Biochemist: The chemical problem here is a surface crowded with lysines and arginines, whose long, flexible, charged side chains are comfortable in water, with a few acids and exposed backbone among them. The target is the TonB C-terminal domain-containing protein of Chondromyces crocatus, and the binder is an antibody Fv.

The target sequence is: MTGDVPKIDQKLAKLTDKIATCIADHGGLSAKSATLKLQFLVRTTGRAESVEIASKKSISDEAAQCVRTLLKGRSVGTPSDDPTGVTLTITLKPR

The starting design is: VH: QVQLQHSGGGLEQPGGSLRISCAASGFTLSNYAMSWVRQAPGKGLQWVSTIYSIRGSIHYADSVRGRFTVSRDTSKNMVYLQMNSLRVEDTALYYCVKMSDTFEFWGQGTLVTVSS VL: DIQMTQSPATLSVSPGETVTLSCRASQSDDVDVAWYRHKAGQAPMILVSGNFERASGAPARFSGSGYGTEFTLTITSLQSEDFAVYYCLQDDDTPYTFGQGTKVEVK

Modelled complex:
């Protein structure tokens, strides 16, 4: 995560269970690891805007869209600059 | 289909103990955070506790910390709330909740009455 | 802890009306607020999640919005099943805190 959205690491940690729910609801993981990359903007509201899936590997379209929807409009923290671009890479492994 | 079946409610004296249960079907319990929420007669909703699936942590409201214990048995797909040192204020309808982004799916609740 | 204050406490309205329910958070930090309908004798039902997304299964007449510490739930064309108690919830992290509730009753 970047220093441009100082609280984003705290928010991401709290999203771990919610992201896992998206995976569980949409087929789970069959591979040893999966990757999801998302890009979004943060403005003075501190909410994620224009959330897009940049790439994915070994994760269903439905699970990826679920995670995108989780982030859309979500509080991620006040940015240091308006606007701030964020690239989020999530690596998922079976427990 | 998702179902949450409550059991174990009833009447207890102050200082007593009671265990209430929630049987889950239609989903694998270990994949989801689970919460207990209660509603005292004539009052609003009050969060009691959450057991997280990924983080593994268990969190309690201040009013019950040290007296209530959440547990689960993933082999039986059950969640439990052990309530010790009961107080009159613990009288409520207790809901078991399957968590997603928020408090997604609620059971119908079980009534716990604490009176002398 | 974040306190959630709902207003009004009670709202008397007729079917078909559009109503707006309010919820205020005690902190100005970014807060995610969800909304629930609780009909007597039933379990609470999620309507709008903390990012203003309508929950799966929630009728299209429900919408949420918010800015800063102020959050609203709007119900357009109120139906008979909408006479119930509504709760807002800060669901960002523990301790999770509900508002006191707004009772919507028939005029």
């Amino acid at each position: 995560m970047t220093g441009d959205v100082p609280k984003i690491d705290q928010k991401l940690a709290k999203l771990t269970d919610k992201i896992a729910t998206c995976i569980a609801d949409h087929g789970g993981l069959s591979a040893k690891s999966a990757t999801l990359k998302l890009q979004f903007l943060v403005r003075t509201t501190g909410r994620a805007e224009s959330v897009e899936i940049a790439s994915k590997k070994s994760i269903s379209d439905e699970a990826a869209q679920c995670v995108r929807t989780l982030l859309k409009g979500r509080s991620v923290g006040t940015p240091s600059d308006d606007p701030t671009g964020v690239t989020l890479t999530i690596t998922l492994k079976p427990r | 289909q998702v179902q949450l079946q409550h059991s174990g409610g009833g009447l207890e004296q102050p200082g007593g103990s009671l265990r209430i249960s929630c049987a889950a079907s239609g989903f694998t319990l270990s994949n989801y955070a689970m919460s207990w929420v209660r509603q005292a007669p004539g009052k609003g909703l009050q969060w009691v506790s959450t057991i997280y699936s990924i983080r593994g942590s268990i969190h309690y409201a201040d009013s019950v910390r040290g007296r209530f214990t959440v547990s689960r048995d993933t082999s039986k797909n059950m969640v439990y709330l052990q309530m010790n040192s009961l107080r009159v204020e613990d009288t409520a309808l207790y809901y078991c909740v399957k968590m997603s982004d928020t408090f997604e799916f609620w059971g119908q609740g079980t009534l716990v009455t604490v009176s002398s | 802890d974040i306190q959630m204050t709902q207003s009004p406490a009670t709202l008397s309205v007729s079917p078909g009306e559009t109503v707006t329910l309010s919820c205020r958070a005690s902190q100005s930090d970014d807060v995610d607020v969800a909304w629930y309908r609780h009909k007597a004798g039933q379990a609470p039902m999620i309507l709008v999640s903390g990012n203003f997304e309508r929950a799966s299964g929630a009728p299209a007449r429900f919408s949420g919005s918010g800015y800063g510490t102020e959050f609203t739930l709007t119900i357009t064309s109120l139906q008979s099943e909408d006479f119930a108690v509504y709760y807002c919830l800060q669901d960002d992290d523990t301790p999770y805190t509900f508002g006191q509730g707004t009772k919507v009753e028939v005029k």

Structural biologist: Every structure and binding outcome here is computed, and none is measured. Numbering runs sequentially along each chain. Binder residues carry VH or VL; all others belong to the target. Initially, VH lies against the helix bearing Asp17, Thr21 and Asp25, while VL meets Lys7, Lys11, Lys14 and the loops around Arg47 and Arg74.

Biochemist: How does histidine in place of VL Val31 alter recognition of the target?

Structural biologist: Predicted recognition worsens greatly. This CDR-L1 valine hydrogen-bonds to Arg47 through its backbone, and with histidine no reliable binding pose emerges. A bulkier ring may disturb that backbone's position.

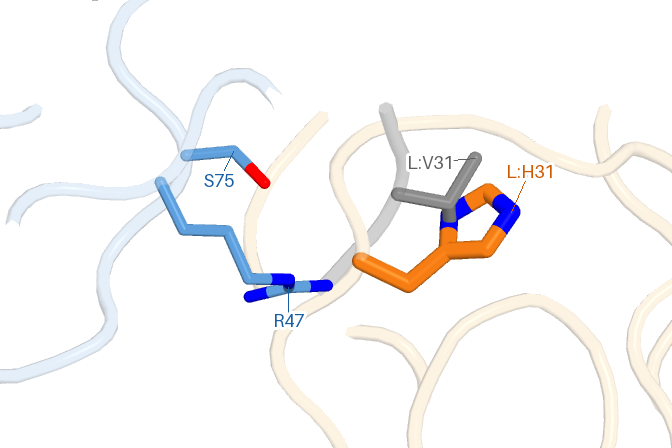
Histidine in place of VL Val31 near Arg47 and Ser75, with the old side chain gray, the new one orange and target residues blue. In every panel, a dashed line is a polar contact in that particular model; the text counts only contacts that most of the models share.

Biochemist: Is a variant with histidine in place of VL Asp32, tryptophan in place of VL Phe52 and tyrosine in place of VL Asp93 worth pursuing?

Structural biologist: No, it is predicted to bind far worse, and its placement is uncertain. Originally, VL Asp32 forms salt bridges with Arg47 and Arg74, VL Phe52 rests against Arg47, and VL Asp93 pairs with Lys14. Removing acids from a basic site is plausibly costly, but no replacement can be singled out.

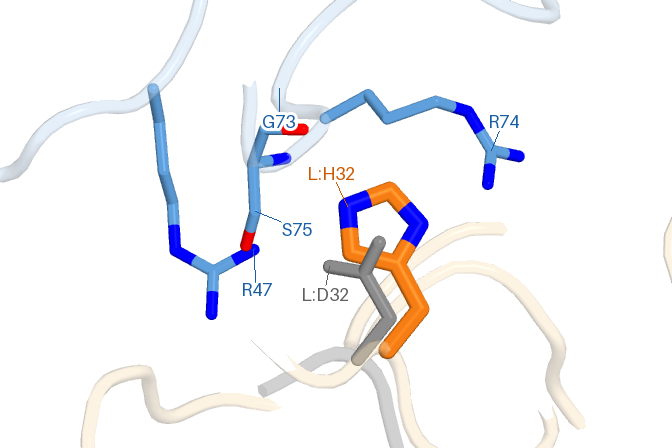
Histidine in place of VL Asp32, laid onto the earlier design's pose, near Arg47, Arg74 and Ser75.

Biochemist: What does histidine in place of VL Asn51 do to binding?

Structural biologist: It weakens predicted binding. The CDR-L2 asparagine hydrogen-bonds to the backbone of Thr69, Leu70 and Lys72 and lies against Gly73 and Arg74. The variant has no dependable pose; a ring probably cannot reproduce the small amide's geometry.

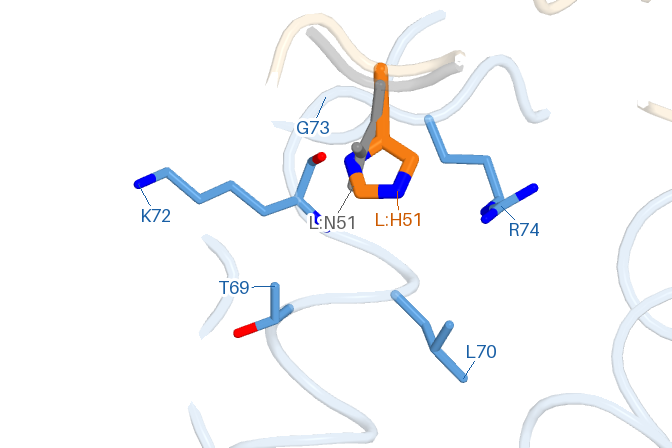
Histidine in place of VL Asn51 beside Thr69, Leu70, Lys72, Gly73 and Arg74.

Biochemist: True or false: tyrosine in place of VL Phe52 strengthens binding.

Structural biologist: False; predicted binding gets much weaker. Phenylalanine lies against Arg47, and adding just a hydroxyl leaves the pose unresolved. Extra length or polarity may be unwelcome, though the contacts don't show why.

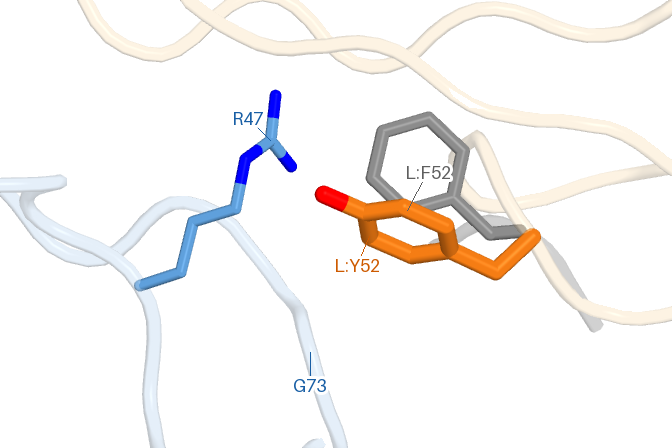
Tyrosine in place of VL Phe52, laid onto the earlier design's pose, near Arg47 and Gly73.

Biochemist: How does glutamate in place of VL Asp93 alter recognition?

Structural biologist: Modelled recognition worsens sharply. The CDR-L3 aspartate nestles against Lys14 and forms a salt bridge with it, whereas glutamate yields no trustworthy complex. The charge is the same, so reach or loop shape presumably matters too.

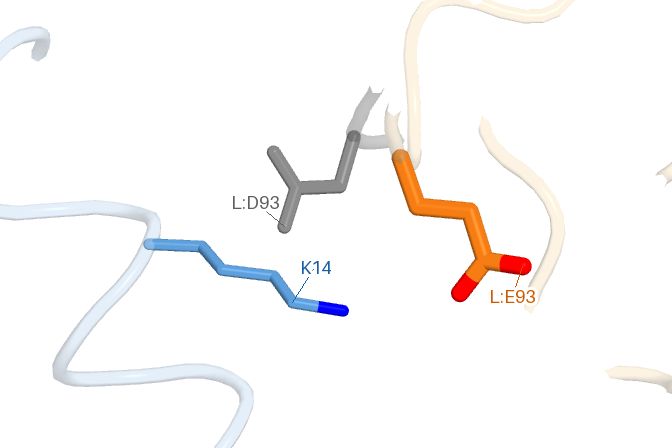
Glutamate in place of VL Asp93, laid onto the earlier design's pose, near Lys14.

Biochemist: Is tryptophan in place of VL Asp32, on its own, worth pursuing?

Structural biologist: No, it is expected to bind worse, with no settled pose. Tryptophan cannot supply the salt bridges to Arg47 and Arg74, and its bulk may disrupt the hydrogen bond to the Ser75 backbone.

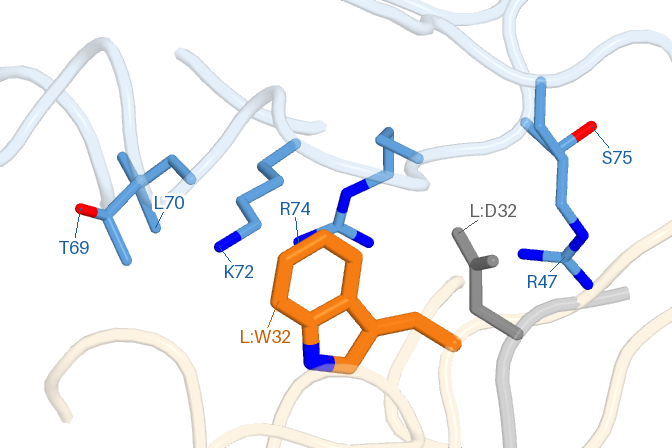
Tryptophan in place of VL Asp32 near Arg47, Arg74 and Ser75.

Biochemist: What does tyrosine in place of VL Val31 do?

Structural biologist: It weakens predicted binding. As with histidine, the pose is too uncertain to show whether the backbone bond to Arg47 survives. Rings seem to fit poorly here, and the starting design remains the best design so far.

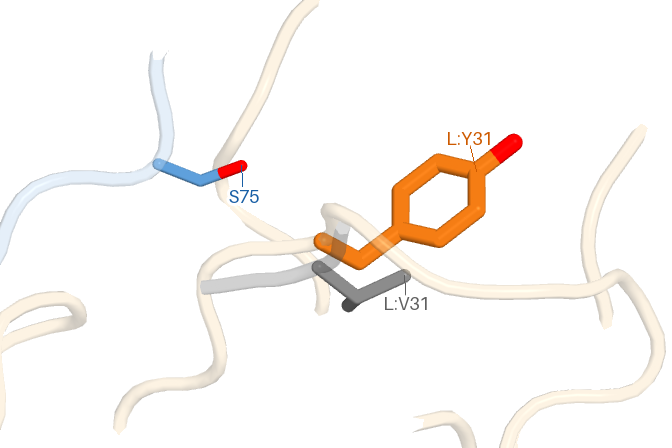
Tyrosine in place of VL Val31 near Ser75.

Biochemist: True or false: arginine in place of VH Phe103 strengthens binding.

Structural biologist: True, predicted binding improves greatly, and the replacement is carried forward. Neither residue at this CDR-H3 position touches the target consistently. Elsewhere, VH Tyr32 gains packing against Asp25, while VH Asp101 loses a backbone hydrogen bond to Lys18 and VL Asp93 loses packing against Lys14. Those shifts don't explain the gain; an indirect effect on loop shape is possible.

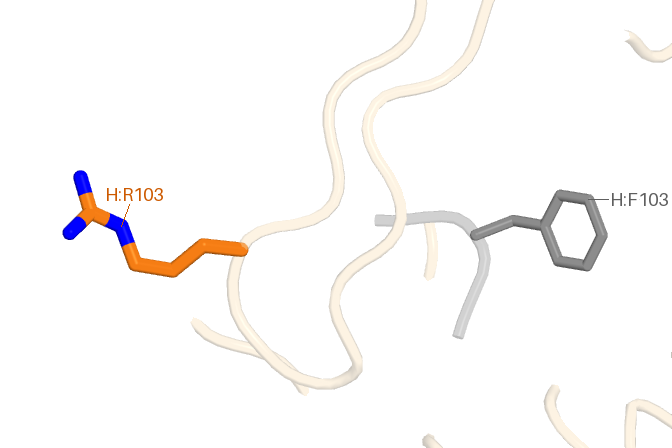
Arginine in place of VH Phe103, with the old binder laid onto the new pose and no target residue close enough to draw.

Biochemist: How does threonine in place of VL Asp30 alter recognition?

Structural biologist: Predicted recognition improves, so threonine joins the best design so far. It keeps the backbone hydrogen bond to Lys11, adds one to Ser75, and fits against Gly46 and Ser75. VH Asn31 also gains a hydrogen bond to Arg95. The aspartate had no salt bridge to lose, and a compact neutral residue probably fits these loops better.

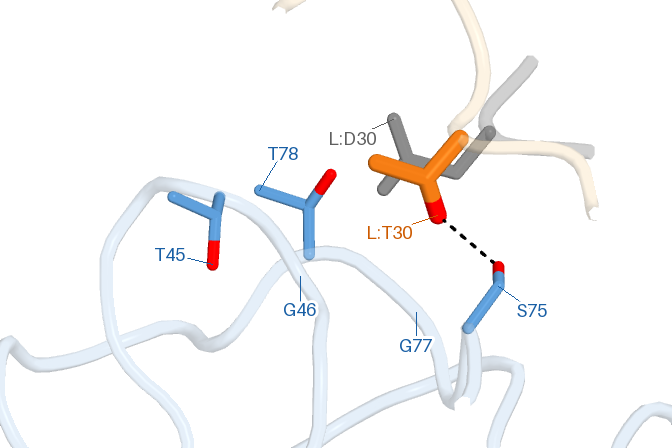
Threonine in place of VL Asp30 near Thr45, Gly46, Ser75 and Thr78.

Biochemist: Is a variant with tyrosine in place of VL Gly50, lysine in place of VL Glu53 and alanine in place of VL Asp93 worth pursuing?

Structural biologist: No, computed binding is far worse, with no credible pose. The glycine only grazes Arg47 and Arg74, so tyrosine might crowd them. Lysine reverses the charge paired with Lys72, and alanine removes the partner of Lys14. Any of these could contribute.

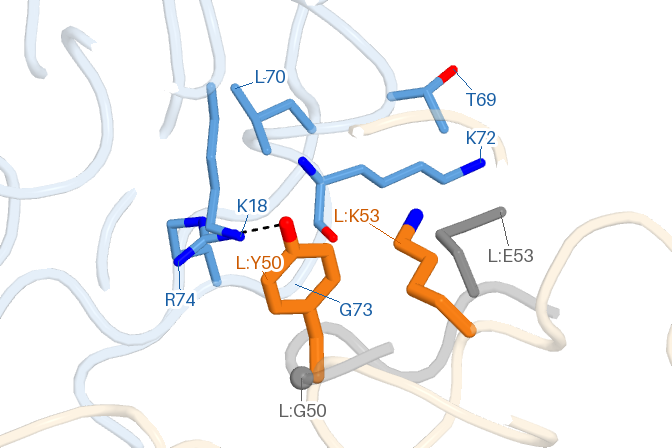
Lysine in place of VL Glu53 and tyrosine in place of VL Gly50, near Lys18, Thr69, Lys72 and Arg74.

Biochemist: What do leucine in place of VH Ser53, glutamate in place of VL Asp32 and leucine in place of VL Glu53 do together?

Structural biologist: They weaken predicted binding severely and leave the pose in doubt. The leucines remove the hydroxyl available to Asp17 and the acid paired with Lys72, while glutamate lengthens the acid between Arg47 and Arg74. Their effects can't be separated.

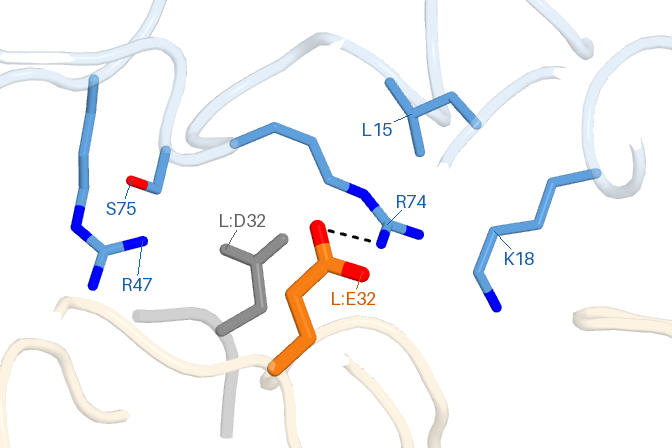
Glutamate in place of VL Asp32 near Lys18, Arg47, Arg74 and Ser75.

Biochemist: True or false: lysine in place of VH Arg55, isoleucine in place of VL Val31 and leucine in place of VL Phe52 together strengthen binding.

Structural biologist: True, predicted binding improves, and all three are kept. VH position 55 makes no lasting target contact either way. Isoleucine preserves the backbone bond to Arg47, and leucine still lies against that arginine, so no ring is required. VH Asp101 gains contact with Leu70, while VH Asn31 loses its bond to Arg95, VH Tyr32 its contact with Ala24, and VL Asn51 its bond to Leu70. Aliphatic side chains may suit this area, but the credit belongs to the set.

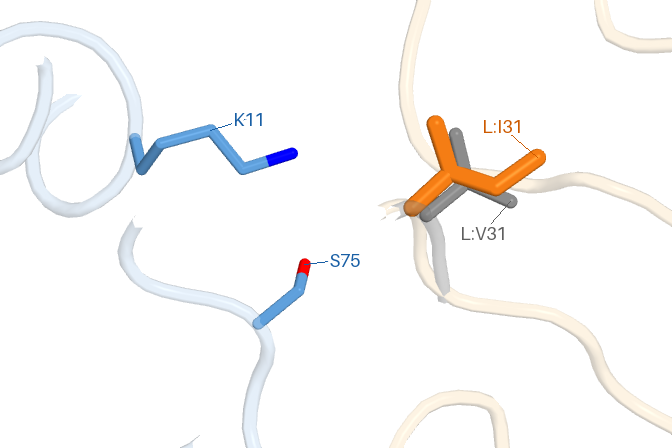
Isoleucine in place of VL Val31 near Lys11 and Ser75.

Biochemist: How does glycine in place of VL Asp92 alter recognition?

Structural biologist: Predicted recognition worsens. This CDR-L3 aspartate forms salt bridges with Lys11 and Lys14 and a hydrogen bond with Ser75; glycine merely brushes Lys14. VL Thr30 also loses its contacts with Thr45, Gly46 and Arg47, suggesting that the aspartate helps seat the neighbouring loop.

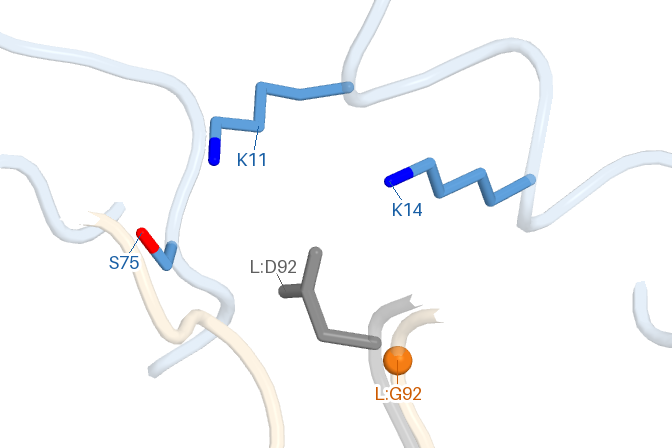
Glycine in place of VL Asp92 near Lys11, Lys14 and Ser75.

Biochemist: Is a variant with threonine in place of VH Ser53, aspartate in place of VL Asn51 and asparagine in place of VL Asp93 worth pursuing?

Structural biologist: No, it is predicted to bind worse, and in a different pose. VH position 53 trades its hydrogen bonds to Asp17 for a glancing contact with Asp9. VL position 51 leaves the Thr69 and Lys72 backbone for a salt bridge with Lys18, and VL position 93 exchanges its salt bridge with Lys14 for a hydrogen bond to Lys7. The new contacts apparently don't compensate, though which replacement drives the move is unclear.

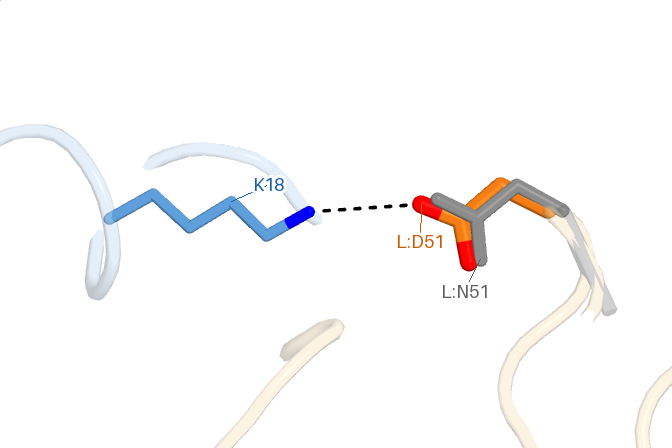
Aspartate in place of VL Asn51 near Lys18, with the old binder laid onto the new pose.

Biochemist: What does glycine in place of VL Asn51 do?

Structural biologist: It weakens modelled binding. The hydrogen bonds to the Thr69 and Lys72 backbone vanish, only faint contact with Lys72, Gly73 and Arg74 remains, and VL Thr30 loses touch with Gly46. Since larger histidine also fares worse, the amide's particular fit seems important.

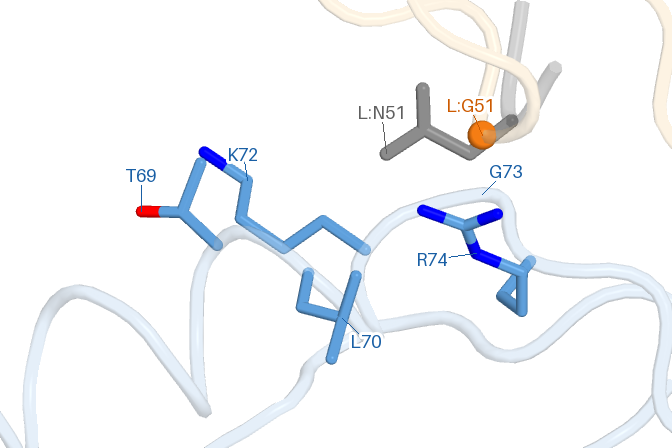
Glycine in place of VL Asn51 beside Thr69, Leu70, Lys72, Gly73 and Arg74.

Biochemist: True or false: aspartate in place of VL Thr30 strengthens binding.

Structural biologist: False; this reversion weakens predicted binding. Threonine by now hydrogen-bonds to the Thr45 backbone and fits against Gly46, Arg47 and Ser75. Aspartate keeps the backbone bond to Lys11 but shifts toward Gly77, bonding with Ser75 and Thr78, while VL Asp92 loses its bond to Ser75. Threonine's snug fit seems worth more than those new bonds.

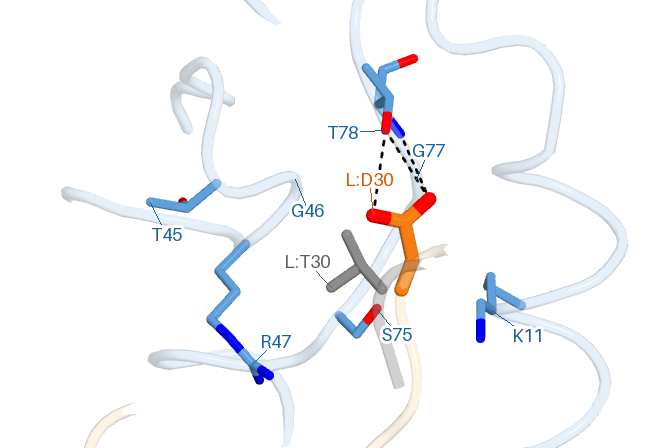
Aspartate in place of VL Thr30 near Lys11, Thr45, Gly46, Arg47, Ser75 and Thr78.

Biochemist: How does glutamine in place of VL Asp32 alter recognition?

Structural biologist: Predicted recognition worsens greatly. Glutamine still bonds to the Ser75 backbone and touches Arg74, but the salt bridges to Arg47 and Arg74 are gone. VL Thr30 loses contact with Gly46 and Arg47, and VL Asp92 with Ser75, although VL Asn51 regains its bond to Leu70. A short acid here probably organises the surrounding contacts.

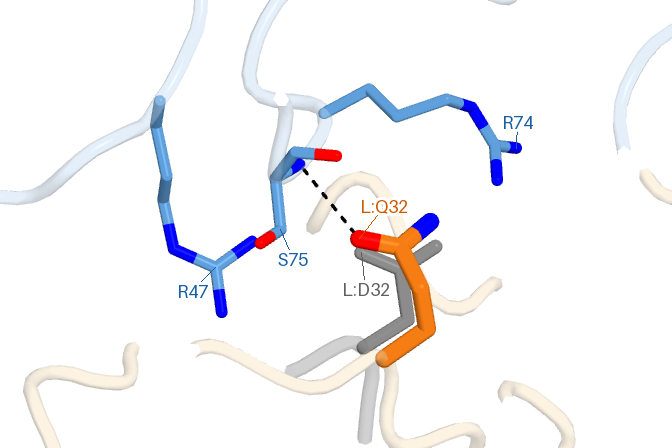
Glutamine in place of VL Asp32 near Arg47, Arg74 and Ser75.

Biochemist: Which design comes out best overall?

Structural biologist: The one carrying VH Lys55 and VH Arg103 with VL Thr30, VL Ile31 and VL Leu52. It is predicted to bind far better than the start, with a confidently modelled interface.

Its sequence is: VH: QVQLQHSGGGLEQPGGSLRISCAASGFTLSNYAMSWVRQAPGKGLQWVSTIYSIKGSIHYADSVRGRFTVSRDTSKNMVYLQMNSLRVEDTALYYCVKMSDTREFWGQGTLVTVSS VL: DIQMTQSPATLSVSPGETVTLSCRASQSDTIDVAWYRHKAGQAPMILVSGNLERASGAPARFSGSGYGTEFTLTITSLQSEDFAVYYCLQDDDTPYTFGQGTKVEVK

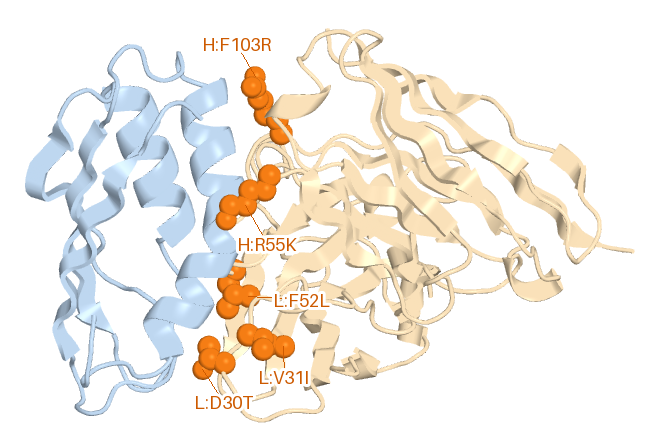
The whole final complex, with the target pale blue, the binder pale orange and side chains that differ from the start as orange spheres.

Biochemist: So what does this target want from a binder?

Structural biologist: The predictions favor precisely placed short acids: VL Asp32 between Arg47 and Arg74, VL Asp92 between Lys11 and Lys14, and VL Asp93 at Lys14. They also favor the amide of VL Asn51 against the target's backbone and a compact, neutral VL Thr30. Aliphatic residues are accommodated at VL positions 31 and 52, and VH Arg103 helps without a steady target contact.

Other modelled contacts are never tested singly. VL Asp29 pairs with Lys7, VL Glu53 with Lys72, and VH Asp101 with Lys18 and Arg74, while VH Ser53 and VH Tyr32 hydrogen-bond to Asp17 and Asp25 respectively.

The predictions argue against rings at VL positions 31, 32 and 51, tyrosine at VL 52, glycine at VL 51 or 92, and neutralising VL Asp32. Even on this basic surface, negative charge is not enough: aspartate at VL 30 and glutamate at VL 93 both lower predicted binding.